Engineer: The target is [ribosomal protein bS18]-alanine N-acetyltransferase from Eubacteriales.

Target sequence: MQLPDCERVAEISALTLPERWSYQEICKVLQYDYNVYYIAWDTLQEDVVGFAGIMVIAEDSELLNIAVDPQYQHKGIGTLLMDKIVEESWKHGADRILLEVRSSNKMAQRLYKQYCFAMIGKRKNYYSNPTEDAWIMSLDRIR

Starting minibinder: MNVKFKDEKEREAYVSEMLKSFYRELRKVGALSKQIAKFAPEFSDFAKKNEVEEAYEFGKKFIEEVKKQ

In silico complex, binder last:
Amino acid sequence: MQLPDCERVAEISALTLPERWSYQEICKVLQYDYNVYYIAWDTLQEDVVGFAGIMVIAEDSELLNIAVDPQYQHKGIGTLLMDKIVEESWKHGADRILLEVRSSNKMAQRLYKQYCFAMIGKRKNYYSNPTEDAWIMSLDRIR
Amino acid sequence: MNVKFKDEKEREAYVSEMLKSFYRELRKVGALSKQIAKFAPEFSDFAKKNEVEEAYEFGKKFIEEVKKQ
């Protein structure tokens, strides 16, 4: 992901994520080498249609965000992004991938379970607007 | 603590190992990814501008704040 992509990523974030990141926050994460972001690009529309980002420190990869433009959902873009961040997590030396998801977000939970993520914990009232528990999920690298 | 470095590459490796150590401690004390996502850039920026001993104290203080929650 390059700096010109940040504006479109901020728009998708605002449409899809309750805890949306500002343009400035997105641009800031690109300055650190342990933060890696990927975009899904539609070559016909010449537009960014989704994104995902990981933070790799020590043996862990943390899924920071994953989002698909609502107009492009249900076309396998989420799966393409998940394939990429799993592959890149292992390439960056992680032994596991961690994520947090709203307890009510059944679609995201189903996608993560398809990738063999398992629930390892729960955080009460982690999310706001509305207040909601987070599920903590993990995928261990199989060697 | 008086840590001496041969060059900037050696210093960066030392700071990188320090970040990994603090990351593991944050996971141990129950920090969540949003707390770690805030910590990592702040620590990295602080370590570029200050002595490594001061960066160590910065990380220690952050961990203590997480423990109070």

Analyst: All the structures and outcomes we discuss are model predictions, not laboratory measurements.

Engineer: What happens with the binder mutations Y23E, R27Y and S44D?

Analyst: They bring a large predicted loss, and the mutant has no reliable placement on the target. In the baseline, binder Y23 rests against target I57 and D60 and hydrogen-bonds to D60 and E62, while binder R27 forms a salt bridge with E62. Binder S44 hydrogen-bonds to target Y34. Adding a negative charge beside those acids while removing a positive one plausibly causes repulsion.

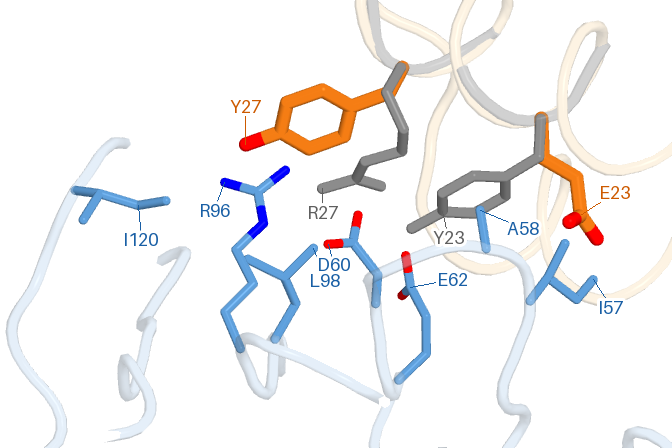
Y23E and R27Y laid onto the earlier pose near target I57, D60 and E62, with old side chains gray, new ones orange and target residues blue. Here and below, any dashes link polar atoms that lie close in one sampled model; the text goes by what most predictions agree on, which may be fewer bonds.

Engineer: How about R24N, I36N and A40I?

Analyst: The predicted loss is large. Binder position 24 gives up its salt bridge to target E59, and N36 trades packing on target M55 for a hydrogen bond to E62. Binder I40 reaches target M55 and I57 but loses the backbone hydrogen bond to Y34. The added packing apparently cannot compensate.

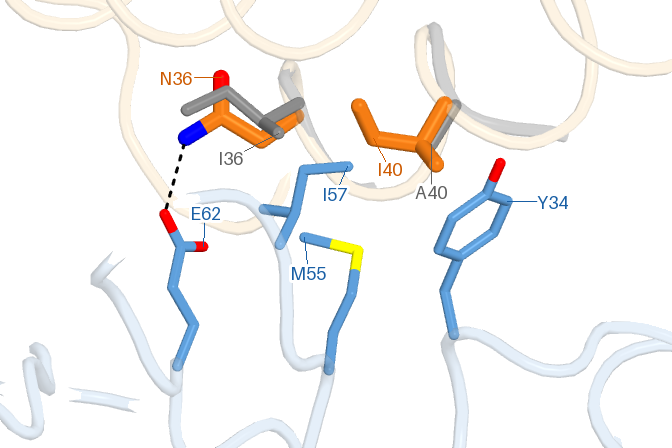
A40I and I36N beside target Y34, M55, I57 and E62.

Engineer: And K34E with A40S?

Analyst: That is a predicted loss. Binder S40 keeps the alanine's contacts with target Y34, while binder E34 replaces packing on target Y126 with a backbone hydrogen bond. Binder D45 also loses its packing and side-chain hydrogen bond with target Y32, retaining a backbone link. Looser contact with these tyrosines may be the cost.

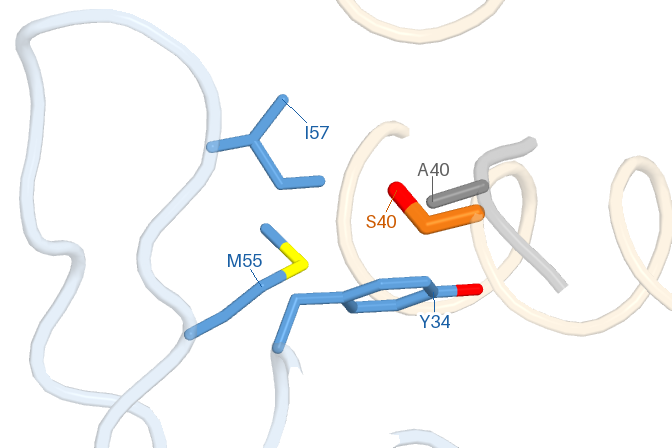
A40S near target Y34, M55 and I57.

Engineer: What do L19A, A37M and P41K do?

Analyst: They give a large predicted loss, with no dependable pose. In the baseline, binder L19 packs against target Y34 and I57, P41 lies on target Y32, and A37 only grazes target M55 and L64. Alanine would remove much of the leucine's hydrophobic surface, and K41 might repel nearby target K28.

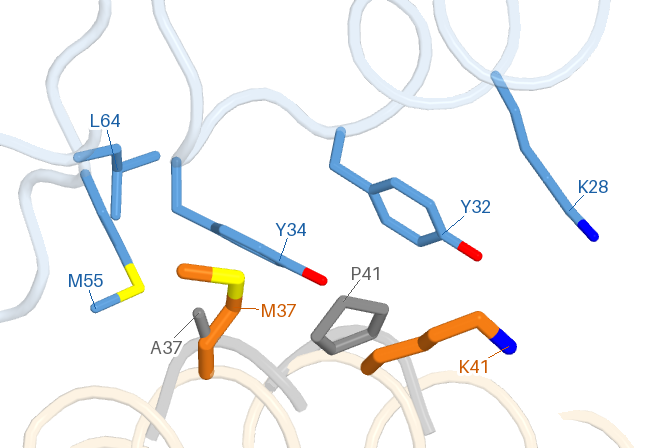
A37M and P41K among target K28, Y32, Y34, M55 and L64.

Engineer: Suppose we take L19Y, K34Y and D45E.

Analyst: Again the predicted loss is large, and the complex is too uncertain to read new contacts. Tyrosine may be too bulky for binder L19's place against target Y34 and I57. The mutations also alter the binder residue lying on target Y126 and lengthen the acid that hydrogen-bonds to target Y32.

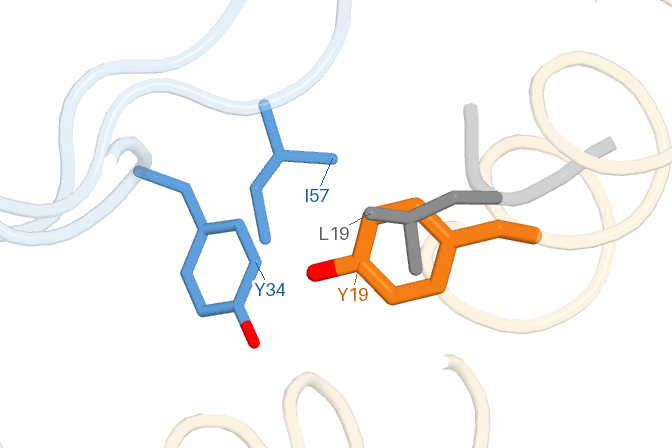
L19Y beside target Y34 and I57.

Engineer: What about L19P and L32D?

Analyst: A large predicted loss follows, without a trustworthy pose. Proline at binder position 19 could disrupt the first helix, since it lacks a backbone amide hydrogen. Binder L32 sits in the loop after that helix, against target R123 and Y126, and an aspartate there might be repelled by neighbouring target E100.

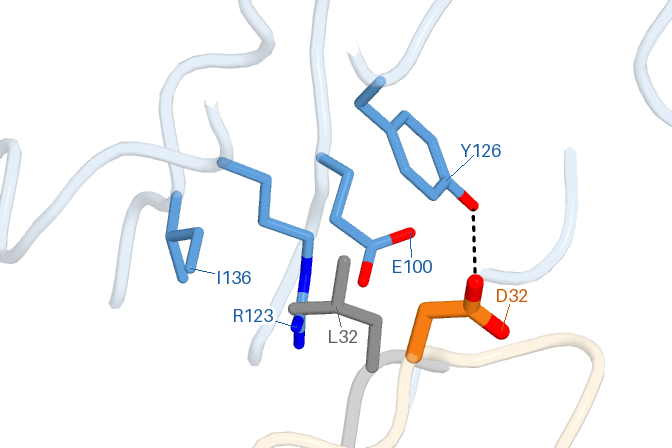
L32D near target E100, R123, Y126 and I136.

Engineer: How do R24Y, I36Y and P41M fare?

Analyst: They come out as a predicted loss. Binder Y24 packs on target A58 and hydrogen-bonds to E59, but the salt bridge is gone. Binder Y36 lies against target E62 instead of M55, while M41 keeps the contact with target Y32. Salt bridges appear from binder R27 to target D60 and from binder D45 to target K28, so extra charge pairs do not guarantee improvement.

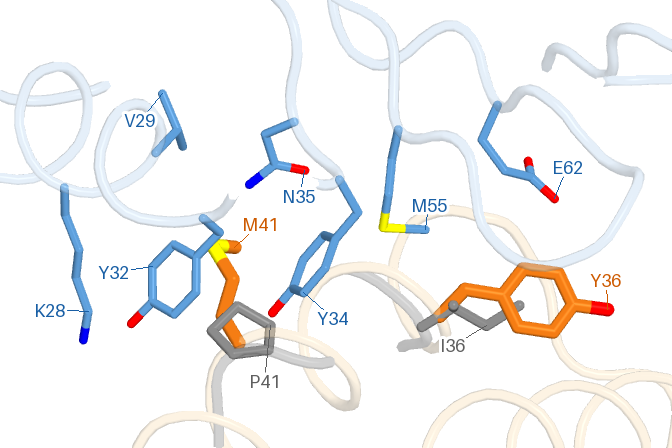
P41M and I36Y with target Y32, Y34, M55 and E62.

Engineer: What comes of R27H and A40G?

Analyst: The pair produces a large predicted loss. Binder H27 holds target E62 by a hydrogen bond in place of a salt bridge, and binder Y23 loses its bond to target D60. Binder G40 keeps the backbone bond to target Y34 but has no methyl group to pack against it. Glycine also tends to destabilize helices, though this mutant cannot separate the two mutations.

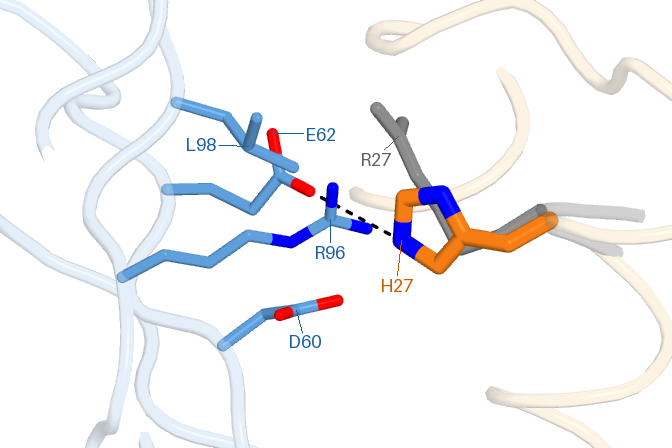
R27H near target D60, E62, R96 and L98.

Engineer: And Y23F, R27L and L32E?

Analyst: The result is a large predicted loss, with no settled binding position. Phenylalanine and leucine cannot supply the hydrogen bonds and salt bridge that binder Y23 and R27 offer target D60 and E62, probably leaving those acids poorly partnered. Binder position 32 also becomes acidic again.

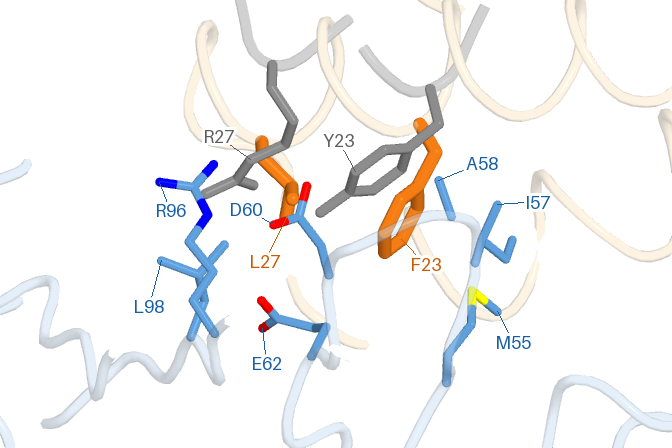
Y23F and R27L near target I57, D60 and E62.

Engineer: What about Y23H, L32S and P41E?

Analyst: This is a predicted gain, and the mutant becomes the baseline. Binder H23 keeps the packing on target I57 and D60 and the hydrogen bond to D60, though not to E62. Binder S32 still touches target R123 and Y126, so leucine's bulk seems unnecessary. Binder E41 stays on target Y32 and adds a salt bridge to K28 and a backbone hydrogen bond to Y34. Those additions may help, even as binder S44 loses its bond to target Y34.

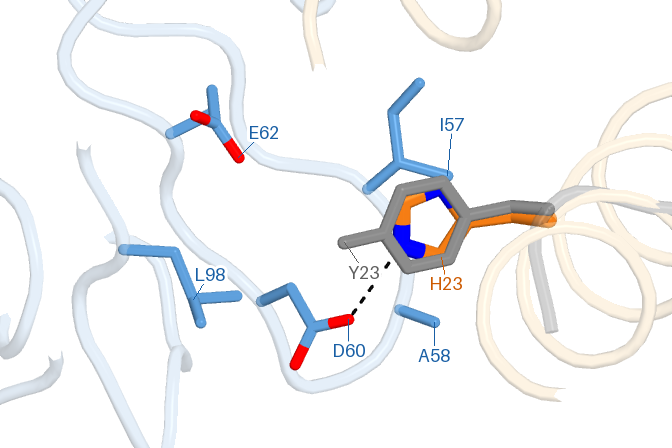
Y23H beside target I57, D60 and E62.

Engineer: From there, what do K20R, E41A and D45N do?

Analyst: They cause a large predicted loss. Binder R20 packs on target A58 as the lysine does. However, binder A41 loses the salt bridge to target K28 and hardly reaches Y32 or Y34, and N45 only brushes target Y32. Weakened contact with these tyrosines is the likeliest explanation.

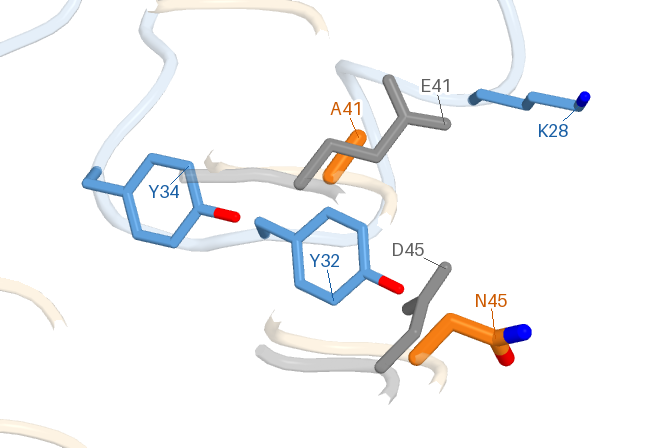
E41A and D45N near target K28, Y32 and Y34.

Engineer: How about L19V and E41D?

Analyst: The predicted loss is large, although both mutations are conservative. Binder V19 touches target I57 but no longer Y34. Binder D41 packs on target Y32 and hydrogen-bonds to Y34, but loses K28. Each side chain keeps its character while getting shorter, which suggests that reach matters.

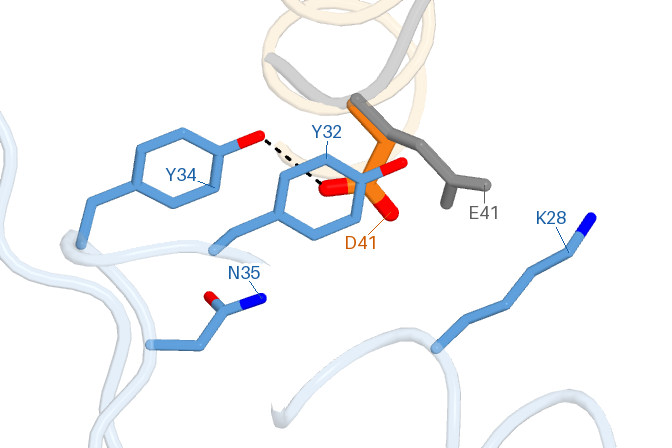
E41D among target K28, Y32, Y34 and N35.

Engineer: And H23I with A31D?

Analyst: That mutant shows a large predicted loss. Binder I23 retains packing on target I57 but loses D60, to which it cannot donate a side-chain hydrogen bond. In the binder's loop, D31 loses the backbone hydrogen bond to target R123, and neighbouring S32 stops packing on that arginine. Either disruption could be responsible.

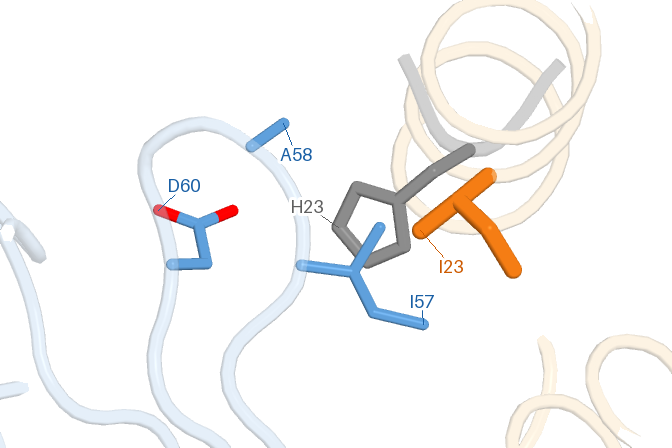
H23I beside target I57, A58 and D60.

Engineer: What happens with S33Y, S44F and D45Y?

Analyst: We get a large predicted loss, and the binder shifts on the target. Binder Y33 reaches target L64 but drops the hydrogen bond to E62. Binder F44 moves from target Y32 to Y34, and Y45 has no lasting contact. Binder L19's packing and A40's backbone bond with target Y34 also disappear, so the added rings may be crowding the binder out of position.

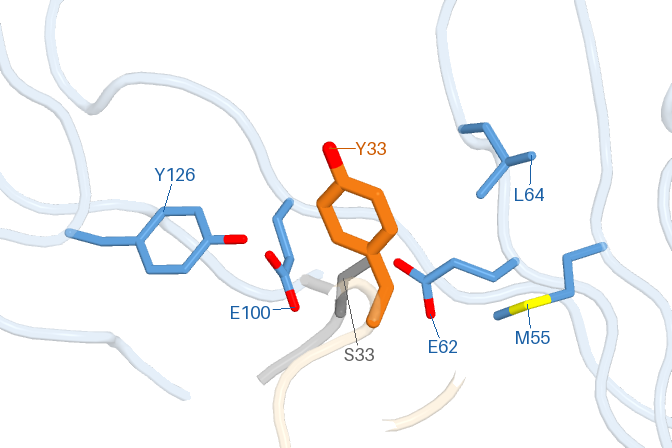
S33Y near target E62, L64 and E100.

Engineer: What about R27H, S33T and S44T?

Analyst: Together they yield a predicted gain and form the new baseline. Binder H27 hydrogen-bonds to target D60 and E62, without arginine's positive charge close to target R96. Binder T33 hydrogen-bonds to target E62 and E100, while T44 packs on target Y32 and restores the bond to Y34. Threonine keeps serine's hydroxyl with little added bulk, which may suit both sites. R27H also appears in the earlier loss with A40G, so the surrounding residues seem to matter.

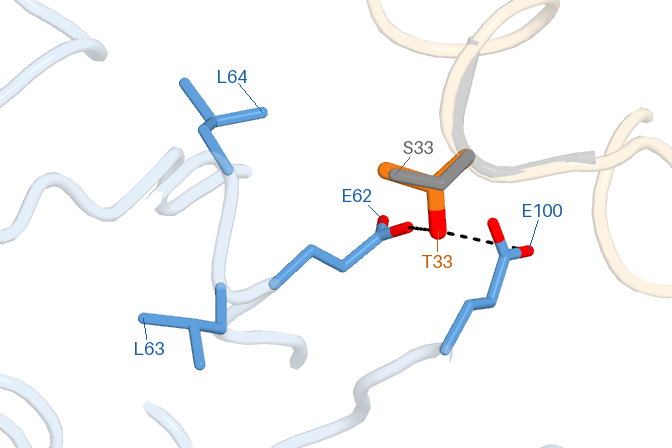
S33T beside target E62, L64 and E100.

Engineer: And I36A with A37K?

Analyst: The outcome is a predicted gain, and both are kept. Binder A36 largely withdraws from target M55 and E62, while K37 extends beyond M55 to W21 and L64. Lysine's long hydrocarbon stem can pack like a hydrophobic side chain, and the smaller neighbour may give it room. Binder H23 gains a hydrogen bond to target E62, while H27 loses its bond to target D60 and T33 its side-chain bond to target E100.

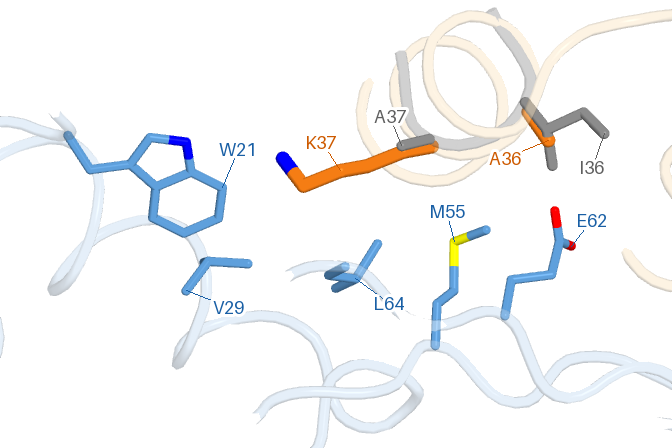
A37K and I36A among target W21, V29, M55, E62 and L64.

Engineer: Which design is best overall?

Analyst: That last mutant, a large predicted gain over the start, with a confidently modelled interface. It carries Y23H, R27H, L32S, S33T, I36A, A37K, P41E and S44T.

Its sequence is: MNVKFKDEKEREAYVSEMLKSFHRELHKVGASTKQAKKFAEEFTDFAKKNEVEEAYEFGKKFIEEVKKQ

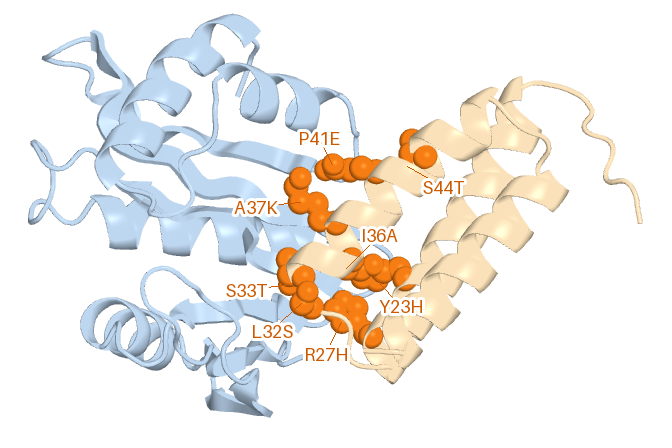
The whole final complex, with the target pale blue, the binder pale orange and side chains that differ from the start as orange spheres.

Engineer: So what does this target want from a binder?

Analyst: No mutation appears alone, so each preference is an inference. On the binder's first helix, the predictions favor leucine at 19 against target Y34 and I57, arginine at 24 for target E59, and hydrogen-bonding histidines at 23 and 27 for target D60 and E62. The binder's loop needs to keep its backbone bonds to target R123, with serine at 32 against R123 and Y126.

On the second helix, they favor threonine at 33 by target E62 and E100, and a small residue at 36 beside a lysine at 37 that reaches target W21, M55 and L64. Binder A40, E41, T44 and D45 cover target Y32 and Y34. In the final model E41 hydrogen-bonds to target N35 and no longer pairs with K28, so that salt bridge may be dispensable.

The predictions argue against replacing binder L19 or A40, shortening E41, and putting acids at 23, 31 or 32. They also disfavor purely hydrophobic side chains facing target D60 and E62, and bulky rings at binder positions 33, 44 and 45.